Fitting a helical minibinder to an IrrE N-terminal-like domain

A strand surface that mixes oily side chains with charged ones poses a chemical problem: a binder has to cover the nonpolar groups without stranding the charges away from water. The IrrE N-terminal-like domain-containing protein of Peptoanaerobacter stomatis presented such a site, with phenylalanine, leucine and valine lying close to arginine and lysine. All structures and binding outcomes described here were computed, and none was measured in an experiment.

Target sequence: MRKEKQAVIELIKKYKTTNVYELCDCLNIDVSFSNIGQLRGFYRYLKRNYFIVINKNLSEKRREFVCAHELGHLILHKDENRILMDTNIHIPNRLENEANRFAIYLIFESLEKWQLRDYTNNELSCITGIPLKYLNELNF

Starting binder, 82 residues: QAYSQYLLVLQAAILIQIGLDPDEVAEEFLEEIEEIEDEELREILKELVRLTVEMKKRGASADEIMEALERKFREFLARRAQ

Computed backbone of the complex, before any changes:
Amino acid sequence: MRKEKQAVIELIKKYKTTNVYELCDCLNIDVSFSNIGQLRGFYRYLKRNYFIVINKNLSEKRREFVCAHELGHLILHKDENRILMDTNIHIPNRLENEANRFAIYLIFESLEKWQLRDYTNNELSCITGIPLKYLNELNF
Amino acid sequence: QAYSQYLLVLQAAILIQIGLDPDEVAEEFLEEIEEIEDEELREILKELVRLTVEMKKRGASADEIMEALERKFREFLARRAQ
Repeated sequence: MRKEKQAVIELIKKYKTTNVYELCDCLNIDVSFSNIGQLRGFYRYLKRNYFIVINKNLSEKRREFVCAHELGHLILHKDENRILMDTNIHIPNRLENEANRFAIYLIFESLEKWQLRDYTNNELSCITGIPLKYLNELNF
Repeated sequence: QAYSQYLLVLQAAILIQIGLDPDEVAEEFLEEIEEIEDEELREILKELVRLTVEMKKRGASADEIMEALERKFREFLARRAQ
């Protein structure tokens, strides 16, 4: 089992929810929505608190994916201690892939089994906020 | 490289805009910026964090602050390219 999937399963088991915003609340992570230009979101550790800021101009479904992506960094990559933004091309692809897998695993846990079984990647992308390219390009 | 470091200022400004204390945010980010080896970049980024705090305390809007930061950083980049 991939470490991203194991981390998602452990979070859901501990906190009894697949809702990314509820998980952040349980983890004492402050989630805010703001106009941040062309950035999708970022996370930051400041004064012993974690903050996730999400671009308020994204659709509700895409906000959920972005929040889950940032949570993935916080859970898996806390030692890197850096913002992960779409415009920062120096972020290693491996770390981005891990955060994307984390987000996708979390969102999949909120879906019915028949949706995962029967839907194409295009259909999954349409009913979630997951960018189609990640469903097509990542290994799970 | 200079733009990725400018993102520190952008984050500080956004955190202040969502309600964190300007002086506490500035303290944290100025410490991080101090580690930047490029002296010219370090000094302009420190100036921009301080400008954010100053403008916020004077009641400037989020849009006014962000526009001022972008203008000054673009001017800095233009000067270096000469």

In the starting model, the binder's first helix laid Gln11, Ile14, Leu15 and Ile18 across the target's strands, with Leu20 following in a loop. Its second helix brought Glu24, Glu28, Phe29 and Glu32 to the target's Arg44, Leu46 and Lys47. This design was the first baseline. Each variant was made from the baseline of the moment and compared with it.

The binder carrying E24W/F29Q was predicted to underperform the baseline in binding the target. Trp24 lay against the target's Lys47, as the glutamate had, but offered it no opposite charge. Gln29 replaced an aromatic contact with the target's Arg44 by a hydrogen bond, and the binder's Leu15 reached the target's Leu46. These gains apparently did not repay the loss of the acid, the ring or both.

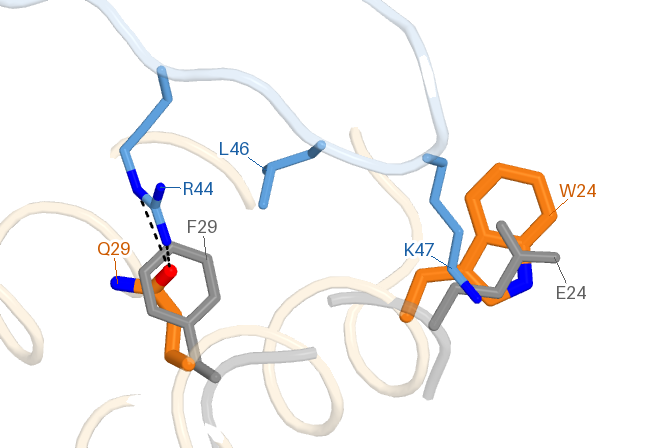
F29Q and E24W near the target's Arg44, Leu46 and Lys47, with old side chains in gray, new ones in orange and target residues in blue. These views use one predicted model apiece and draw its polar contacts as dashes; the text goes by what most predictions agree on, which may be fewer bonds.

The Y3E/Q11N/E24H variant was likely to bind far less avidly than the baseline. In the binder, Tyr3 had made no lasting target contact, while Gln11 had rested on the target's Phe42 and Glu24 on its Lys47. The variant could not be placed reliably, so its contacts could not explain the loss.

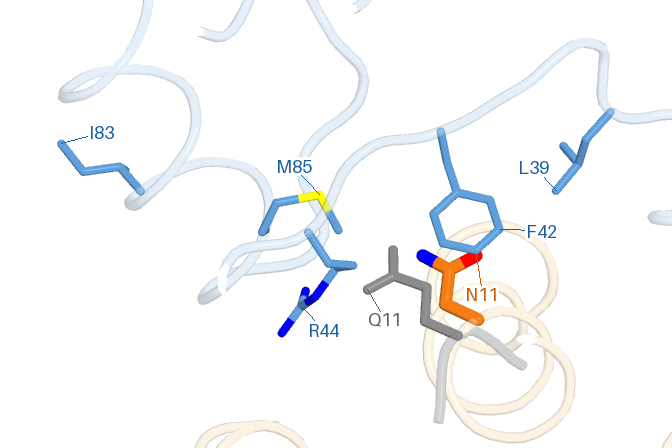
Q11N with the target's Leu39, Phe42 and Arg44.

The modelled grip of E28H/E32R loosened. His28 kept the contact with the target's Leu46 and added a hydrogen bond to its Arg44, while the binder's Glu24 formed a salt bridge with the target's Lys47. Reversing the charge at binder position 32, however, removed the salt bridge to Arg44. The new arginine paired with the target's Asp86 but also came near its Arg82, where repulsion may have offset the benefit.

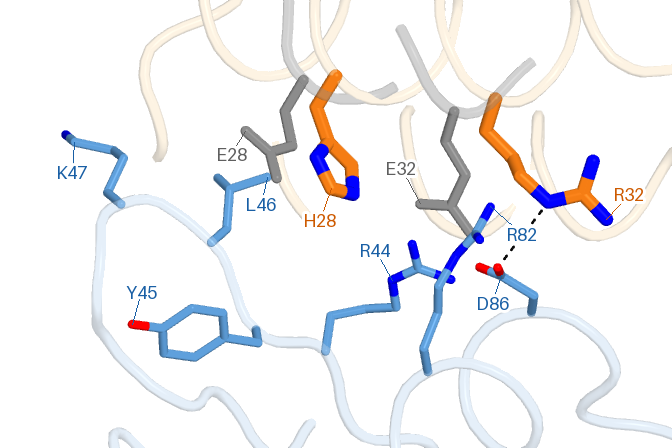
E32R and E28H with the target's Arg44, Leu46, Arg82 and Asp86.

As for E24D/E28Y/E32F, the binder ended up with weaker predicted binding. Asp24 made a salt bridge with the target's Lys47, and Tyr28 stayed on the target's Leu46 while hydrogen bonding to the backbone of its Tyr45. Phe32 leaned on the target's Asp86 and left Arg44 without its acidic partner. Losing that pair was a plausible cost here too, though neither variant tested it alone.

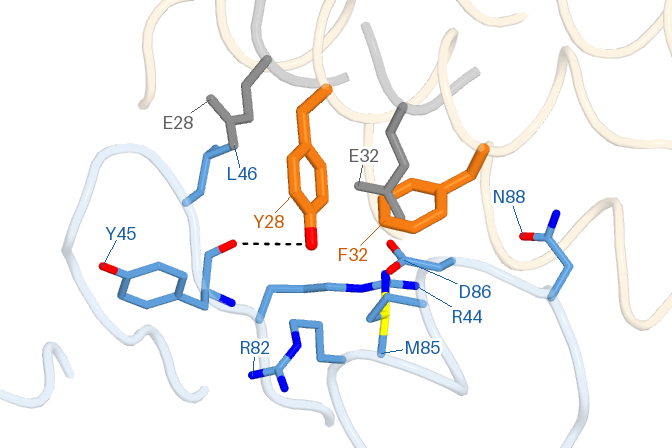
E32F and E28Y with the target's Arg44, Tyr45, Leu46 and Asp86.

Q11D/E28V strongly disfavored binding in the prediction. The original side chains had touched the target's Phe42 and Leu46, respectively, and no dependable arrangement emerged for their replacements. Aspartate is short and costly to strip of water beside an aromatic ring, and valine is less comfortable in a helix than glutamate, so either could have contributed.

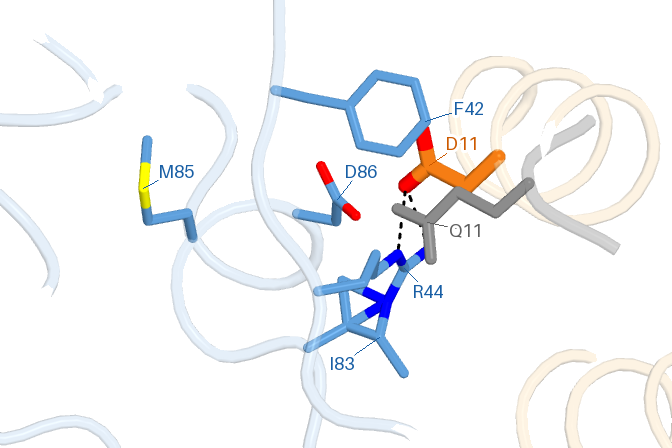
Q11D with the target's Phe42, Arg44 and Asp86.

With E24Y/V25Y, the target was expected to be held more weakly. Tyr24 stayed against the target's Lys47, and Tyr25 reached both Leu46 and Lys47, where valine had only grazed Leu46. Neighboring binder residues also gained contacts, but the binder's Leu20 lost the target's Phe51. The rings may have added contact at the edge of the site at the expense of the fit nearer its center.

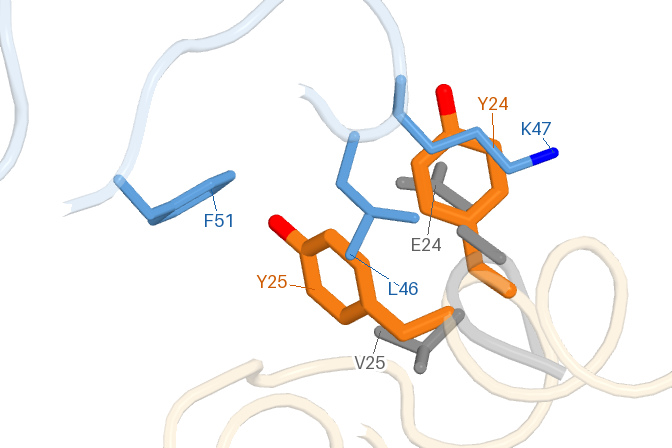
V25Y and E24Y with the target's Leu46, Lys47 and Phe51.

The binder with Q11F/I18L fell short of the baseline in computed binding. Phe11 met the target's Arg44, Leu46 and Phe51 in place of Phe42, while Leu18 lost the contact that isoleucine had made with the target's Ser32. The whole binder shifted. Its Leu7 now touched Phe42, but its Ile14, Leu20 and Glu24 parted from the target's Ile36, Phe51 and Lys47, respectively. The ring seemed to have been accommodated only by reseating the binder less favorably.

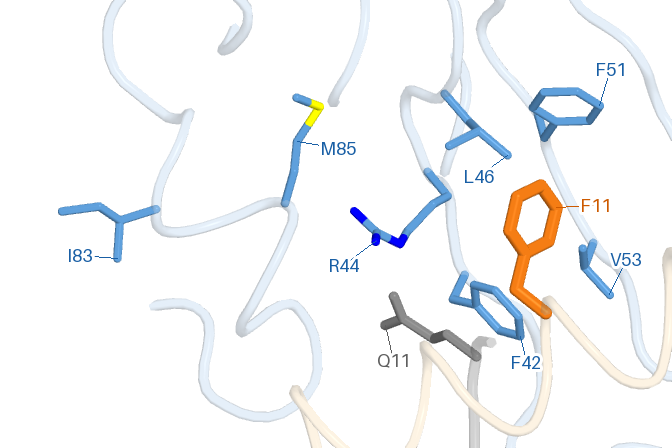
Q11F with the target's Phe42, Arg44, Leu46 and Phe51.

The L15Y/Q17F/V25N variant was likely to bind much less avidly. The binder's Leu15 had sat on the target's Phe51, while Gln17 and Val25 had only brushed the target's Ser34 and Leu46. The resulting complex was too uncertain to interpret. Burying a tyrosine hydroxyl among nonpolar groups was one possible penalty, but the other mutations could equally have been responsible.

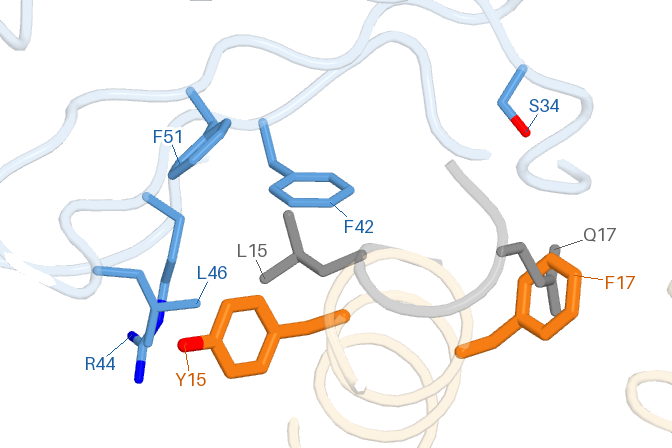
L15Y and Q17F, overlaid on the earlier design's pose, with the target's Ser34, Phe42, Leu46 and Phe51.

The predicted grip of L8D/E32R slackened. The binder's Leu8 had just reached the target's Arg44, and Glu32 had formed a salt bridge with it. No trustworthy placement was found, leaving no evidence that the new aspartate could take over that pairing. Once again, removing Glu32 accompanied a loss.

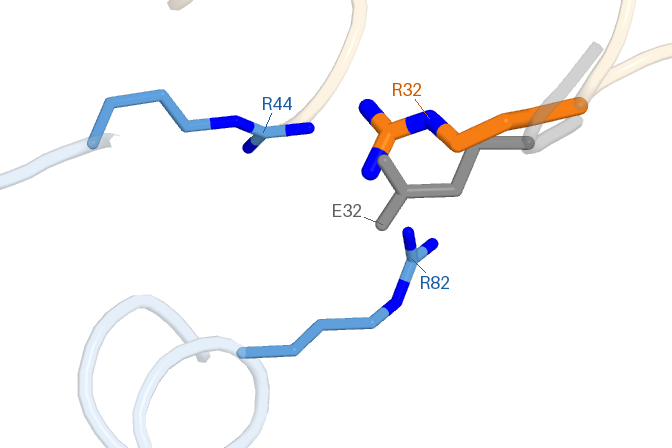
E32R with the target's Arg44 and Arg82.

For Q1F/Q11S/V25M, computed binding came out far worse. The binder's Gln1 and Val25 had been marginal contacts, with the target's His90 and Leu46, whereas Gln11 had lain firmly on the target's Phe42. The model settled on no clear complex. Like asparagine and aspartate before it, serine shortened position 11, which suggested that glutamine's reach mattered.

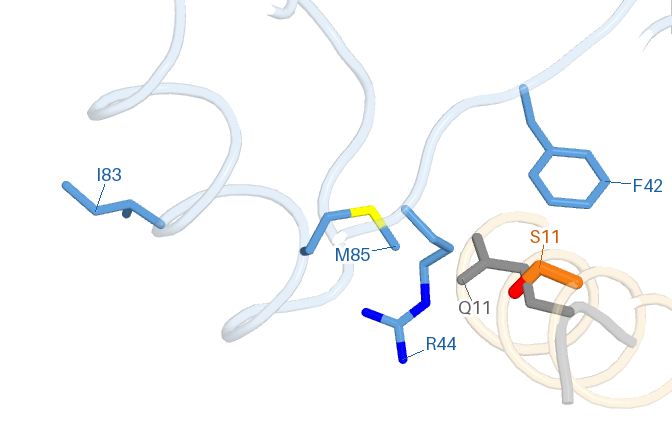
Q11S with the target's Phe42, Arg44 and Met85.

I14A/L15F strongly favored predicted binding. Leu15 had touched the target's Phe51, but Phe15 spread across its Phe42, Arg44, Leu46, Phe51 and Val53. Ala14 kept the contact with Phe42 and gave up isoleucine's contacts with the target's Ile36 and Val53. Elsewhere, the binder's Leu10 met the target's Leu39, and Asp63 and Met66 of the fourth helix reached the target's Asn35, although Glu24 no longer lay against the target's Lys47.

One reading was that the smaller residue let the helix settle while the ring beside it filled a broad nonpolar patch. Because the mutations arrived together, the gain belonged to the pair. Both were carried forward as the new baseline.

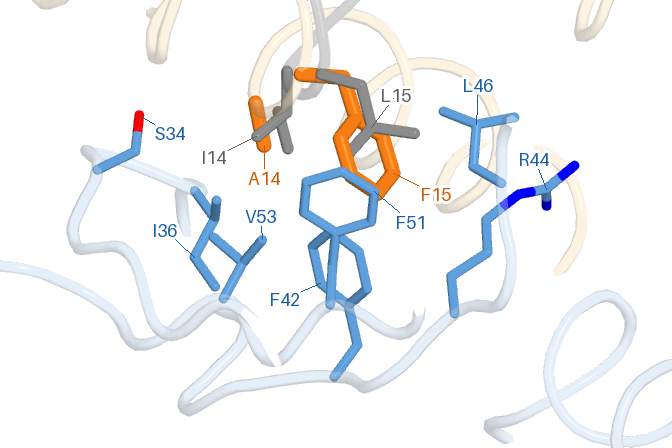
L15F and I14A with the target's Ile36, Phe42, Arg44, Leu46, Phe51 and Val53.

With S4E/L7Q/Q17N added, the target was expected to be held more tightly. Ser4 had touched the target's Ile89, whereas the longer Glu4 lay against its His90 and hydrogen bonded to it. Gln7 preserved leucine's contact with the target's Leu39. Asn17 only skimmed the target's Ser34 and Asn35, giving up the hydrogen bonds that glutamine had made there in the baseline. The bond to His90 was the most visible gain, but its share could not be separated. All three mutations joined the baseline.

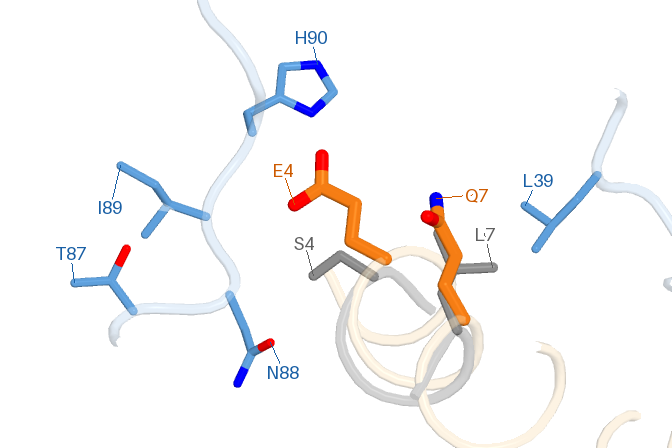
L7Q and S4E with the target's Leu39, Ile89 and His90.

The binder carrying L20V/E24R was predicted to bind less well than this baseline. The shorter Val20 lost the target's Phe51 and made only glancing contact with its Leu46 and Lys47. The baseline's Glu24 had formed a salt bridge with Lys47, and arginine put a like charge there instead. Both lost packing and repulsion were reasonable explanations.

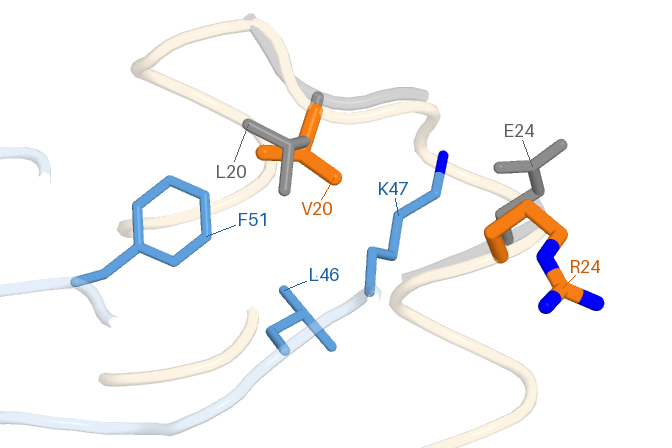
L20V and E24R with the target's Leu46, Lys47 and Phe51.

The L10I/L20M variant was likely to bind about as well as the baseline. Ile10 kept the target's Leu39 and added its Ile36, while Met20 kept the target's Phe51 and added its Leu46 and Lys47. Both positions seemed to tolerate another nonpolar side chain of similar size, but the extra contacts brought no clear advantage, and the baseline stayed unchanged.

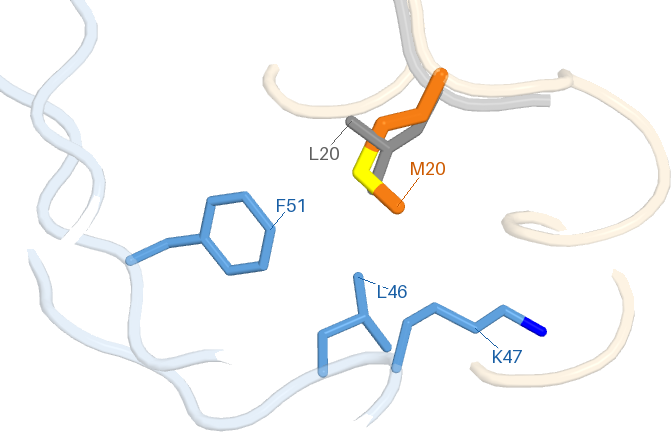
L20M with the target's Leu46, Lys47 and Phe51.

The modelled grip of I18F/F29V/E32G loosened sharply. The binder's Ile18 had rested on the target's Ser32, while Phe29 and Glu32 had both engaged the target's Arg44. No reliable complex remained to inspect. Removing both the ring and the acid beside that arginine was a plausible cause, as was placing flexible glycine in a helix.

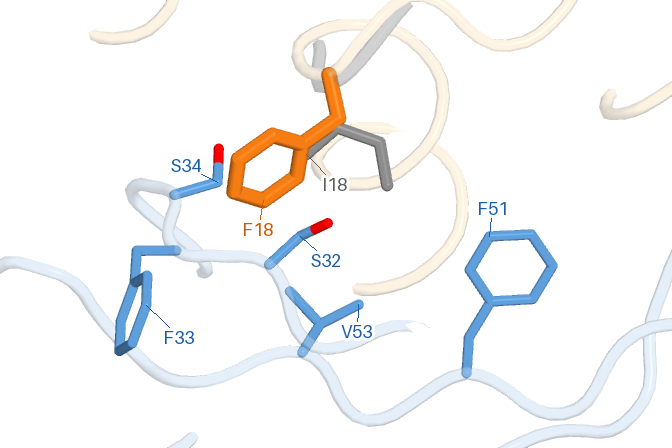
I18F, overlaid on the earlier design's pose, with the target's Ser32, Phe51 and Val53.

As for Q11N/E28V, the binder ended up weaker in the prediction. Asn11 still touched the target's Phe42, and Val28 still touched its Leu46. What disappeared was the hydrogen bond from the baseline's Gln11 to the target's Arg44. Asparagine carries the same amide on a chain one carbon shorter, again pointing to reach, although a cost from valine could not be excluded.

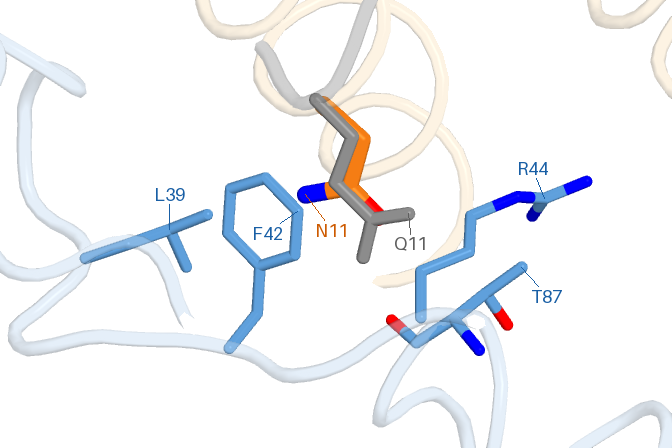
Q11N with the target's Leu39, Phe42 and Arg44.

F15Q/L20S/M66F heavily disfavored computed binding. Gln15 retained the target's Leu46 but lost its Phe42, Arg44 and Phe51, and Ser20 scarcely reached Leu46 or Phe51. Phe66 kept methionine's contacts with the target's Asn35 and Ile36 and added Gly37, while the binder's Ile18 gained the target's Val53. These additions apparently could not make up for putting smaller polar side chains over the nonpolar patch.

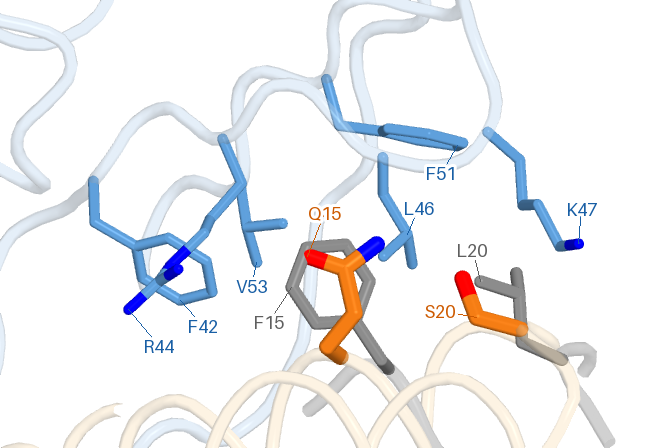
F15Q and L20S with the target's Phe42, Arg44, Leu46 and Phe51.

The best design overall was therefore S4E/L7Q/I14A/L15F/Q17N. It was predicted to bind far better than the starting binder, with a confidently modelled interface.

Final binder: QAYEQYQLVLQAAAFINIGLDPDEVAEEFLEEIEEIEDEELREILKELVRLTVEMKKRGASADEIMEALERKFREFLARRAQ

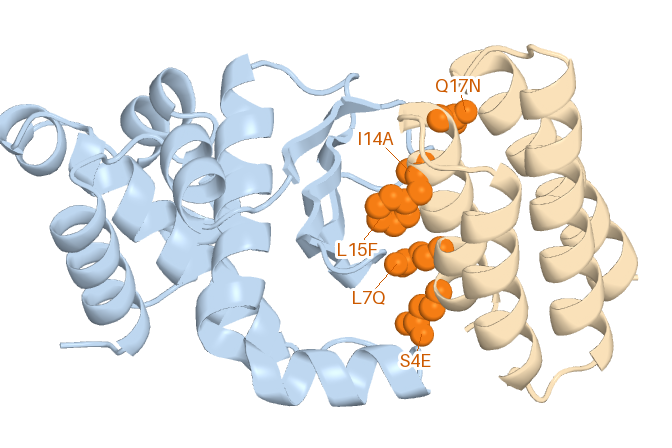
The final complex, with the target in pale blue, the binder in pale orange and the side chains that differ from the start as orange spheres.

Against this target, the predictions favored a nonpolar center with well-matched polar partners around it. At the center, they favored phenylalanine at binder position 15, covering the target's Phe42, Leu46 and Phe51, paired with a small alanine at 14. Leucine or methionine at 20 reached the target's Phe51, leucine or isoleucine at 10 covered its Leu39, and the binder's Ile18 lay on its Ser32.

Around this center, the favored design engaged the target's Arg44 with the amide of Gln11, the ring of Phe29 and the charge of Glu32. The binder's Glu24 paired with the target's Lys47, Glu28 lay on its Leu46, and Glu4 hydrogen bonded to its His90. From the fourth helix, Asp63 engaged the target's Asn35 and Lys56, and Met66 covered its Asn35 and Ile36, though neither was shown to be essential.

The predictions argued against shortening or enlarging binder position 11, putting small polar residues at 15 and 20, removing or reversing the charges at 24 and 32, and adding aromatic bulk at the rim simply to gain contact. Since every variant combined mutations, these preferences were inferences from the predicted patterns, and no single residue's contribution was isolated.